# Side-chain replacements in an antibody Fv against acyl carrier protein

The target was acyl carrier protein from Actinomycetes: MQDTKFTLDDLRRVLVEGAGADEGVDLAGDILDVEFDDLGYDSIALLETASRISRESGVPLDDTVASAKTPRELLALINGG

The starting Fv (chains H: and L:, each numbered sequentially; target residues carry no prefix): VH: QVQLVQSGGGVVQPGRSLKLSCLASGYTETSGMMNWVKQRPGRGLEWIGRINLATDKIHYNQDFKDRFTISRDKSKNTLYLQMNSLRPEDTAVYYCARNGLLGLADWGQGTLVTVSS VL: DIQMTQSPSTLSASVGDRVTITCKASENVLKSLSWYQQKPGKAPKLLIYGASRLQTGVPSRFSGSGSGTDFTLTISSLQPDDFATYYCGQDISRTGTFGQGTKVEVK

The two are predicted to dock like this:
Amino acid sequence: MQDTKFTLDDLRRVLVEGAGADEGVDLAGDILDVEFDDLGYDSIALLETASRISRESGVPLDDTVASAKTPRELLALINGG
Amino acid sequence: QVQLVQSGGGVVQPGRSLKLSCLASGYTETSGMMNWVKQRPGRGLEWIGRINLATDKIHYNQDFKDRFTISRDKSKNTLYLQMNSLRPEDTAVYYCARNGLLGLADWGQGTLVTVSS
Amino acid sequence: DIQMTQSPSTLSASVGDRVTITCKASENVLKSLSWYQQKPGKAPKLLIYGASRLQTGVPSRFSGSGSGTDFTLTISSLQPDDFATYYCGQDISRTGTFGQGTKVEVK
Repeated sequence: MQDTKFTLDDLRRVLVEGAGADEGVDLAGDILDVEFDDLGYDSIALLETASRISRESGVPLDDTVASAKTPRELLALINGG
Repeated sequence: QVQLVQSGGGVVQPGRSLKLSCLASGYTETSGMMNWVKQRPGRGLEWIGRINLATDKIHYNQDFKDRFTISRDKSKNTLYLQMNSLRPEDTAVYYCARNGLLGLADWGQGTLVTVSS
Repeated sequence: DIQMTQSPSTLSASVGDRVTITCKASENVLKSLSWYQQKPGKAPKLLIYGASRLQTGVPSRFSGSGSGTDFTLTISSLQPDDFATYYCGQDISRTGTFGQGTKVEVK
């Protein structure tokens, strides 16, 4: 259970459940290196995403994760680098 | 490990153009972000712009976007800075730098450009 | 643009001193703040990223703190290798900016 890394699919789910998806943005595509600004998510949305991940995983996350520019950066910060 | 090797500098007259190169080696990723940074003699660091290597999206500091163009050649793993209509205040060392997890983790050695009559 | 203001501009210190450099952002940058060290004739070197995370290979006497608009770089016990110029830089947006620098020099 908790030995599994947080994945891009997990991130897609949390983004949709929390902040939703902008019209015309395809979160199912190859988004790993697409900037969050281009996916329609600002720093507030990323803070909400981090909060949801922290609640689901039981792992405290500081607000450094909201500074990630891309899903690759965010996943690296969540998974400990 | 990533190495960034820069070239293309020199002394040029005002109004001329130069194209700076930044060759990345020991790096096979086609993703990440590369940056250009300017430092005038005895002055601080000034960010010029950034390219997302996965999407080719480029963001410029507004002060530079009229005369400077960032580009890259994926097959040569090389980043470029095209500088046009050069002025004496463009005299500086120009760095390329690669983003780490956060922040600019890898830097080239710098390329001196001198704009002088 | 988000303006970054460092204090002080120049700092005279002796080996063994505790050195504190501050950086203030004109708007909230969360923890998207990095610290760089630069010696004459050399490229900058990343010290701290994410406001407080130590870059690999950087001595533990360096530390960073802060969030939002107010940030601090601390050198707990200054060493001869630490006389250099220090810059903060933010990149919360697509257009990064640097502070004007703080020169740490021999007293």

All structures and outcomes here were computed predictions, not measurements.

## Step 1: H:M33Y + H:A54N + L:S32T

The predicted binding outlook for H:M33Y + H:A54N + L:S32T was strongly negative. In the starting design, H:M33 lay against E35 and K69, H:A54 rested on D33, and L:S32 hydrogen-bonded to S67. All three replacements added bulk, so crowding was plausible, but the variant could not be placed reliably.

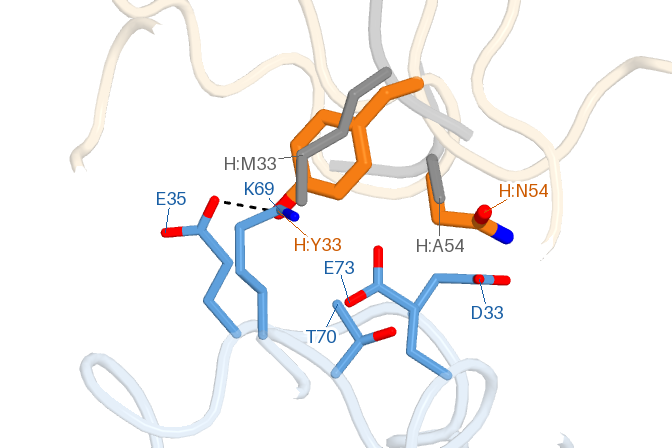
H:M33Y + H:A54N near D33, E35, K69, T70 and E73, with old side chains gray, new ones orange and target residues blue. Only one of the repeated predictions is pictured each time, with dashes for its possible hydrogen bonds; the discussion ignores those that don't recur across predictions.

## Step 2: H:N52F + H:T55E + L:L30P

Engineered into the parent sequence, H:N52F + H:T55E + L:L30P greatly loosened predicted binding, leaving no dependable pose. H:N52 had hydrogen-bonded to E35 and the D33 backbone, which a phenyl ring cannot do. The other two positions had only grazed the target, though a glutamate near D33 may have been repelled.

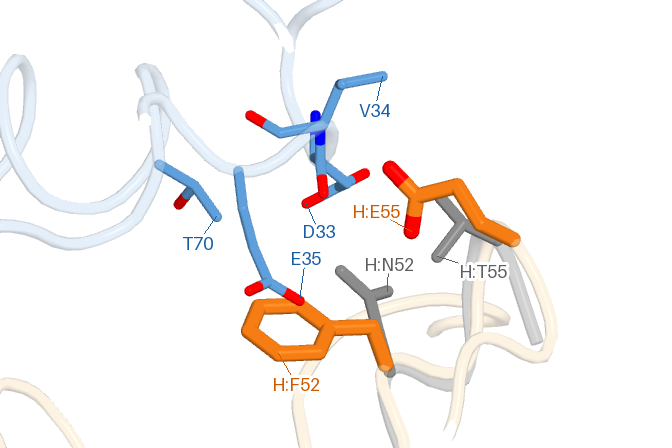
H:N52F + H:T55E overlaid on the parent pose, with D33, V34, E35 and T70.

## Step 3: H:R50G + H:N52L + H:N99G

After H:R50G + H:N52L + H:N99G, predicted affinity was far lower and the binding mode uncertain. Leucine approximates asparagine's size but lacks the amide that had held D33 and E35. The glycines probably also left a gap beside K69, which H:R50 had leaned on and H:N99 had brushed.

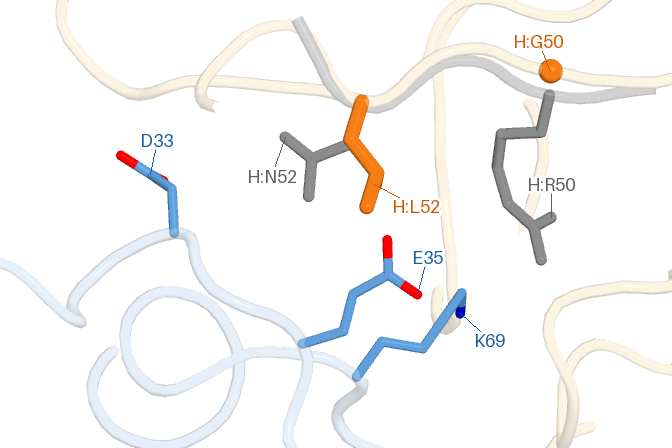
H:N52L + H:R50G overlaid on the parent pose, with D33, E35 and K69.

## Step 4: H:G32P + H:M33F + L:L30I

Benchmarked against the parent sequence, H:G32P + H:M33F + L:L30I ranked higher for predicted binding. H:P32 met D33, where glycine had made no lasting contact, and may have stiffened CDR-H1. H:F33 kept methionine's contacts with E35 and K69 and added T70. L:I30 settled against D63 and A66, whereas leucine had only skimmed S43 and A66. Closer packing probably helped, though no replacement could be credited alone. This variant became the parent sequence.

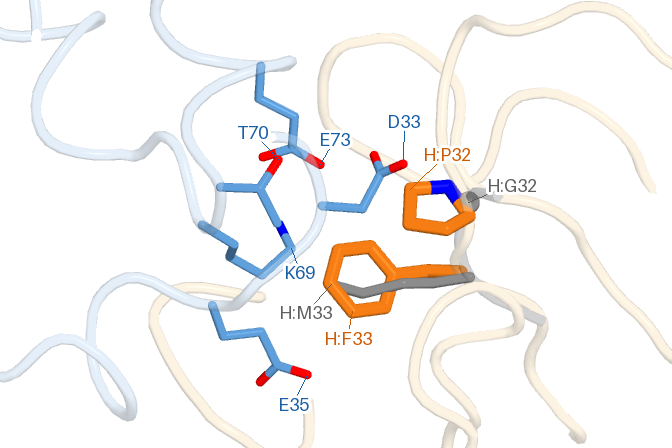
H:M33F + H:G32P with D33, E35, K69, T70 and E73.

## Step 5: H:F33I + H:K57R + L:D91G

For H:F33I + H:K57R + L:D91G, the computed outlook was much poorer. No trustworthy complex emerged. Arginine could in principle have kept the H:K57 salt bridge to D38, but K69 lost two partners: the H:F33 ring and the L:D91 carboxylate that had balanced its charge.

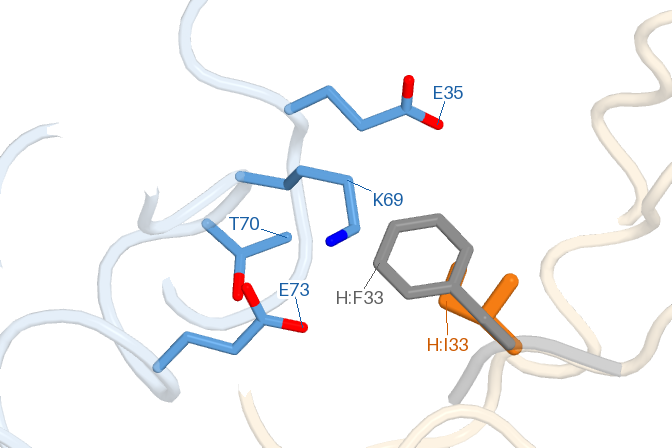
H:F33I overlaid on the parent pose, with E35, K69, T70 and E73.

## Step 6: H:L101N + L:S32D + L:R53Y

Introducing H:L101N + L:S32D + L:R53Y loosened modelled binding. L:D32 kept the backbone hydrogen bond to S67 and gained a salt bridge to K69. However, polar H:N101 gave up leucine's hydrophobic contact with L77, and L:Y53 stayed on T64 without arginine's salt bridge to D62. The L:S67 hydrogen bond to D63 also went. These losses apparently outweighed the new ion pair.

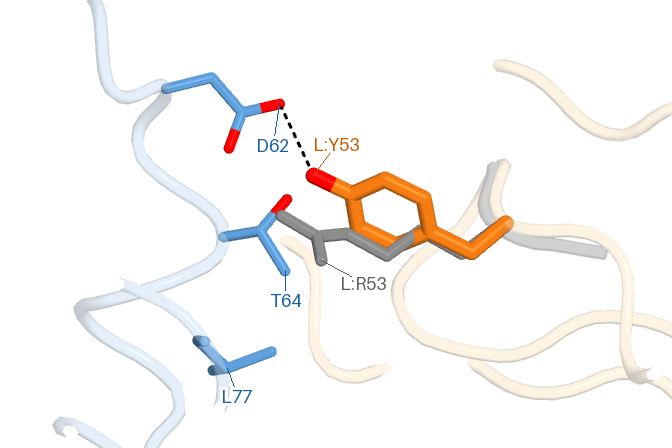
L:R53Y with D62, T64 and L77.

## Step 7: H:A54H + H:T55Y + H:H59F

After H:A54H + H:T55Y + H:H59F, expected affinity fell steeply, and the Fv found no convincing orientation. Small H:A54 and H:T55 had fitted against D33 and V34, where two rings together may have been too much. Phenylalanine also could not reproduce the hydrogen bond from H:H59 to E35.

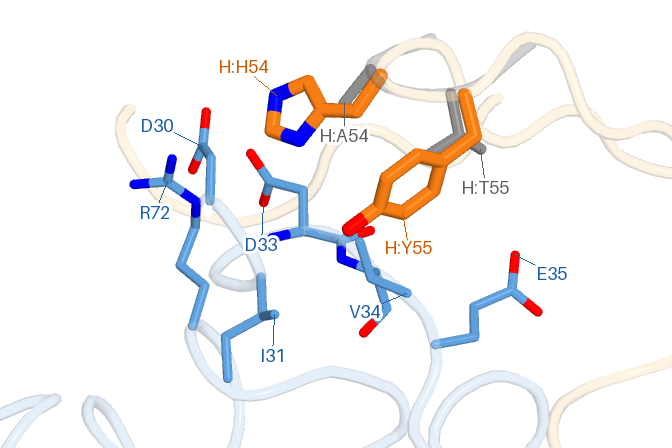
H:T55Y + H:A54H overlaid on the parent pose, with D30, I31, D33, V34, E35 and R72.

## Step 8: H:N52H + H:H59E + L:R94K

Compared with the parent sequence, H:N52H + H:H59E + L:R94K ranked far lower for predicted binding. Both hydrogen-bond partners of E35 were replaced, one by a potentially repulsive acid. L:K94 retained the charge that had paired with D37, but the model was too uncertain to show whether that bridge survived.

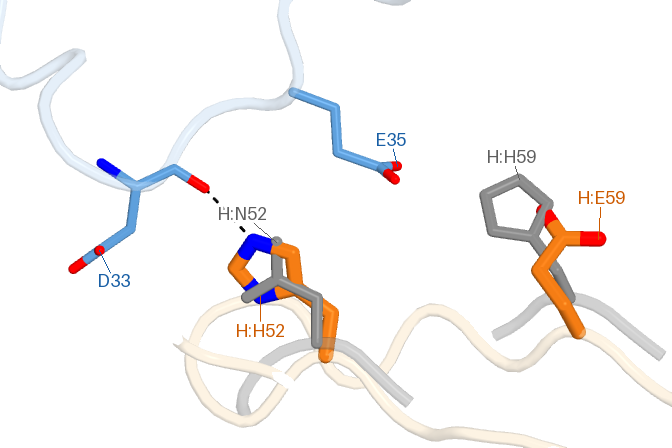
H:N52H + H:H59E with D33 and E35.

## Step 9: H:S31K + H:P32L + L:I30M

The modelled outlook for H:S31K + H:P32L + L:I30M was very unfavorable. H:S31 had scarcely reached E73, while H:P32 had contacted D33 and L:I30 had covered D63 and A66. Longer, more flexible side chains may have spoiled that fit, although no reliable structure supported the inference.

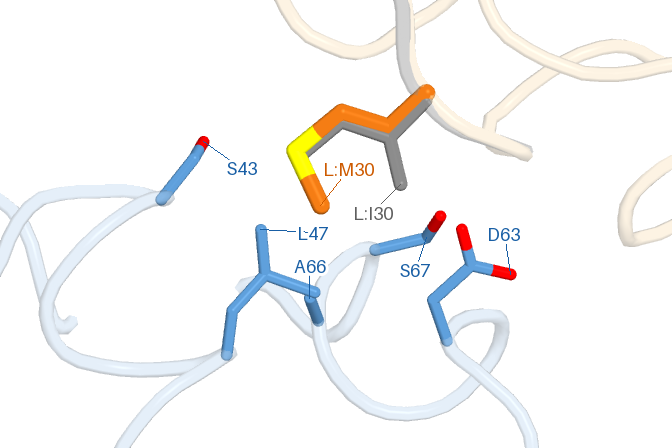
L:I30M overlaid on the parent pose, with S43, L47, D63, A66 and S67.

## Step 10: H:A54Y + H:K57H + L:R53H

Built into the parent sequence, H:A54Y + H:K57H + L:R53H weakened predicted binding. H:Y54 still lay against D33, so a ring could fit there. Histidine, however, is mostly neutral: H:H57 exchanged the D38 salt bridge for a hydrogen bond, and L:H53 hardly reached D62 or T64. Losing both bridges and the L:S67 bond to D63 probably outweighed new heavy-chain contacts with E73 and A76.

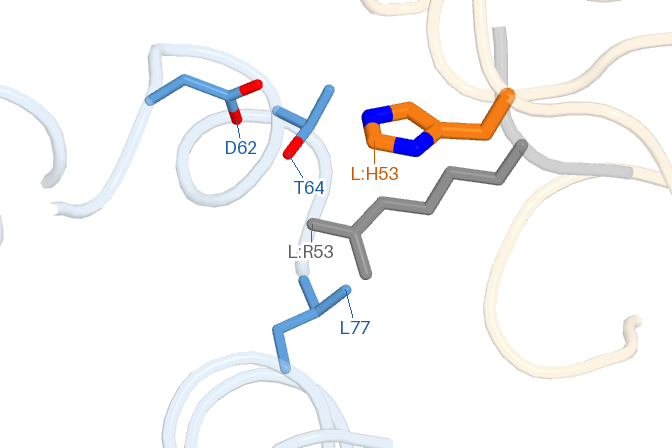
L:R53H with D62, T64 and L77.

## Step 11: L:S32E + L:G50T + L:I92Y

After L:S32E + L:G50T + L:I92Y, computed affinity was lower. L:T50 and L:Y92 gained packing against T64 and S67, respectively, and the H:E29 backbone bonded to R72. But L:E32 touched S67 without the former backbone hydrogen bond, while H:L101 left L77, H:L102 left S67 and L:I30 left A66. The added bulk seemed to have displaced neighboring contacts.

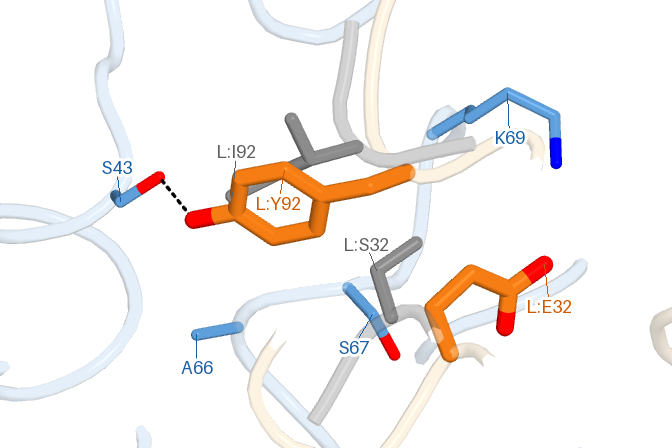
L:S32E + L:I92Y with S43, A66, S67 and K69.

## Step 12: H:E29D + H:N52R + L:D91E

Set against the parent sequence, H:E29D + H:N52R + L:D91E ranked much lower for modelled binding and gave no credible pose. H:E29 had only brushed R72. Arginine suited the charge of D33 and E35 but was perhaps too long for asparagine's site, and lengthening L:D91 may have disturbed its pairing with K69.

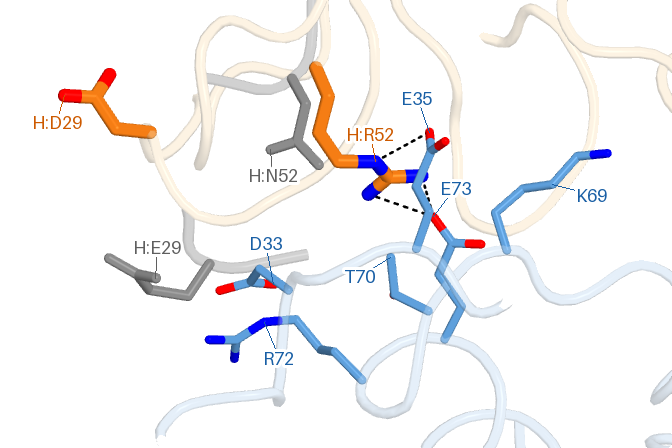
H:N52R + H:E29D with D33, E35, K69, T70, R72 and E73.

## Step 13: H:F33S + L:R53P + L:D91A

The predicted outlook for H:F33S + L:R53P + L:D91A was sharply negative, with the complex poorly defined. The replacements removed the ring spanning E35, K69 and T70, along with the charges paired with D62 and K69. Any of these losses could have contributed.

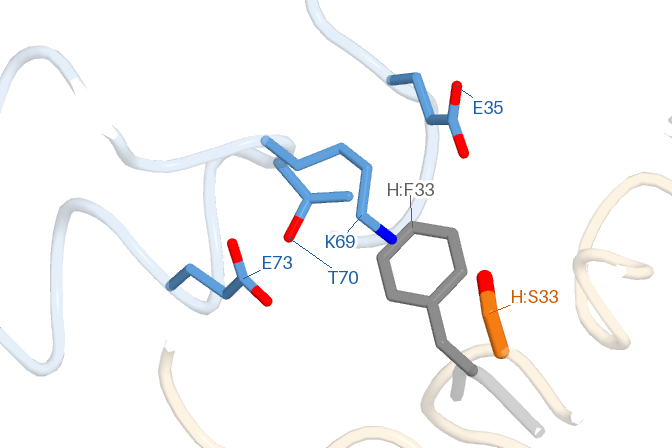
H:F33S with E35, K69, T70 and E73.

## Step 14: H:L104M + L:Q55E + L:G96V

Engineered into the parent sequence, H:L104M + L:Q55E + L:G96V tightened predicted binding. None of these positions steadily touched the target before or after, so the effect was presumably indirect, perhaps through loop positioning. H:E29 gained a backbone hydrogen bond to R72, H:S31 packed against and hydrogen-bonded to E73, and the close approach of positive charges on H:R50 and K69 eased. Meanwhile, L:K31 lost its D63 salt bridge and L:S32 its backbone bond to S67, so the contacts explained the gain only partly. This variant became the parent sequence.

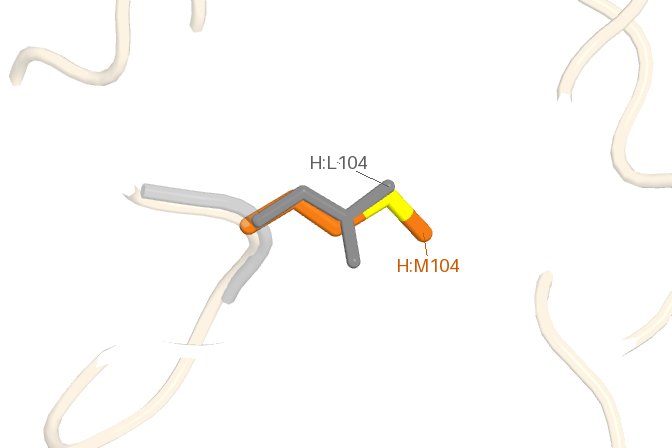
H:L104M, with no target residue near enough to draw.

## Step 15: H:N52Q + H:L101I + L:R53K

After H:N52Q + H:L101I + L:R53K, expected affinity was far lower. Each conservative replacement shed something. H:Q52 held the D33 backbone but lost E35, and H:I101 kept L77 but lost A76. L:K53 still touched T64, without arginine's hydrogen bond to it or salt bridge to D62. The bonds from CDR-H1 to R72 and E73 also disappeared. Exact reach and shape appeared to matter.

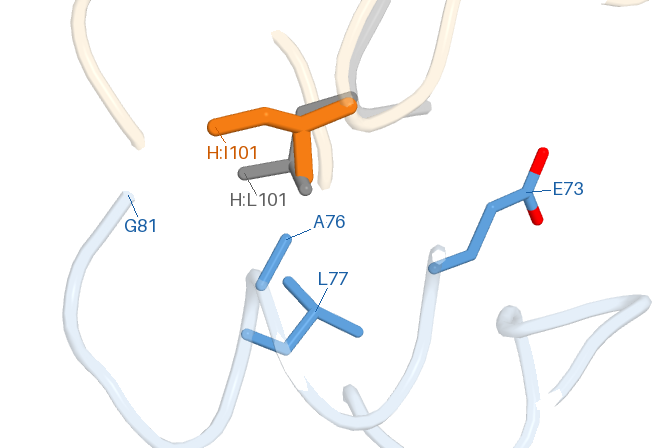
H:L101I with E73, A76, L77 and G81.

## Step 16: L:S32T + L:G50R + L:R94S

Benchmarked against the parent sequence, L:S32T + L:G50R + L:R94S ranked far lower for computed binding. L:T32 preserved the S67 hydrogen bond and L:R50 reached L77, but L:S94 forfeited the D37 salt bridge. That loss, with reduced packing at T70, A66 and D63, was a plausible cause. L:D91 regained a salt bridge to K69, but the positive charge of H:R50 also returned close to that lysine.

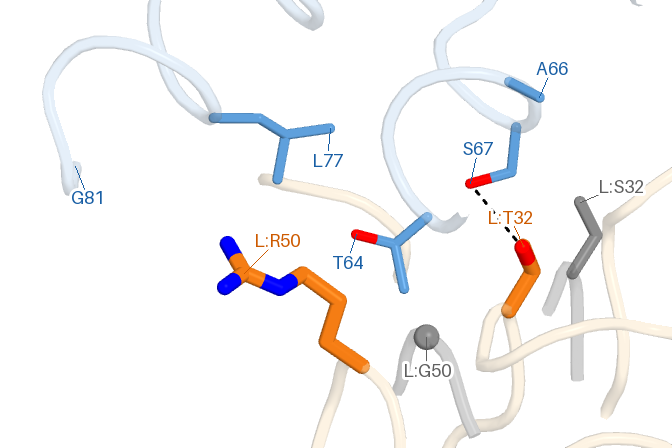
L:S32T + L:G50R with T64, A66, S67, L77 and G81.

## Step 17: H:N99D + L:I30L + L:R53K

The computed outlook for H:N99D + L:I30L + L:R53K was negative. H:D99 bridged to K69 but put a negative charge beside E73, which asparagine had merely grazed. L:L30 surrendered isoleucine's packing against D63 and A66, and L:K53 again failed to pair with D62, suggesting that charge alone could not replace arginine.

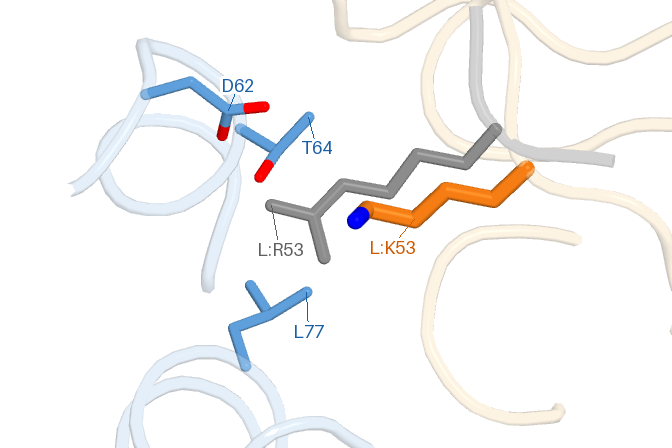
L:R53K with D62, T64 and L77.

## Step 18: H:F33W + H:T55F + L:S32L

Introducing H:F33W + H:T55F + L:S32L severely weakened predicted binding and left the docking unresolved. Tryptophan may have overfilled the H:F33 site among E35, K69, T70 and E73. H:F55 added bulk where threonine had met V34, and L:L32 lacked a hydroxyl for S67.

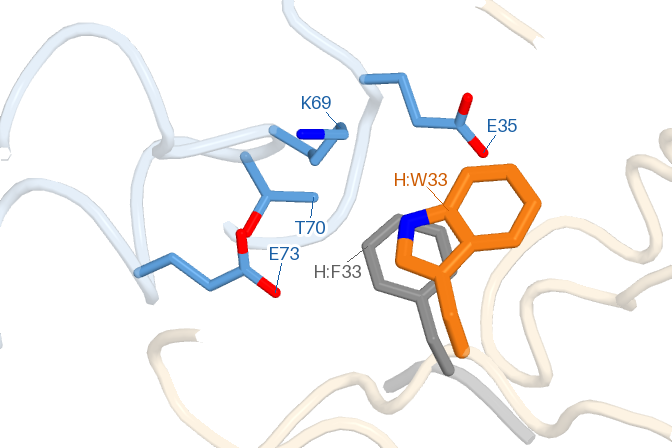
H:F33W overlaid on the parent pose, with E35, K69, T70 and E73.

## The resulting Fv

The best design combined H:G32P + H:M33F + L:L30I with H:L104M + L:Q55E + L:G96V. It ranked far above the start for predicted binding, with moderate confidence in its interface.

Its sequence was: VH: QVQLVQSGGGVVQPGRSLKLSCLASGYTETSPFMNWVKQRPGRGLEWIGRINLATDKIHYNQDFKDRFTISRDKSKNTLYLQMNSLRPEDTAVYYCARNGLLGMADWGQGTLVTVSS VL: DIQMTQSPSTLSASVGDRVTITCKASENVIKSLSWYQQKPGKAPKLLIYGASRLETGVPSRFSGSGSGTDFTLTISSLQPDDFATYYCGQDISRTVTFGQGTKVEVK

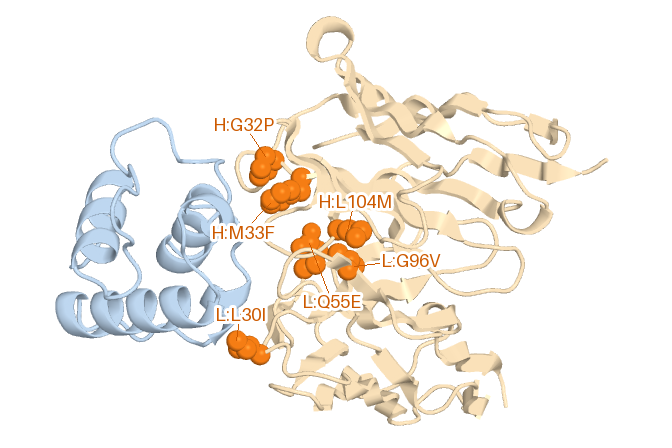
The final complex, with the target pale blue, the Fv pale orange and side chains differing from the start as orange spheres.

## What the predictions favored

Because replacements came in threes, preferences at single positions remained inferences. The predictions favored long basic side chains facing this target's acids: H:K57 at D38, L:R94 at D37, and arginine specifically at L:R53 for D62 and T64. They also favored compact hydrogen-bonding groups: H:N52 for D33 and E35, H:H59 for E35, H:S31 for E73 and L:S32 for S67. Every variant that replaced H:N52, or L:D91 beside K69, fared far worse.

The preferred packing came from phenylalanine at H:F33, proline at H:P32, isoleucine at L:I30, and leucines H:L101 and H:L102 against hydrophobic L77. H:M104, L:E55 and L:V96 helped as a group without steady target contact.

The predictions argued against surrendering the D37, D38 and D62 salt bridges, enlarging several small interface residues together, or adding acids near E35 or E73. Even chemically similar replacements were disfavored when they cost existing contacts.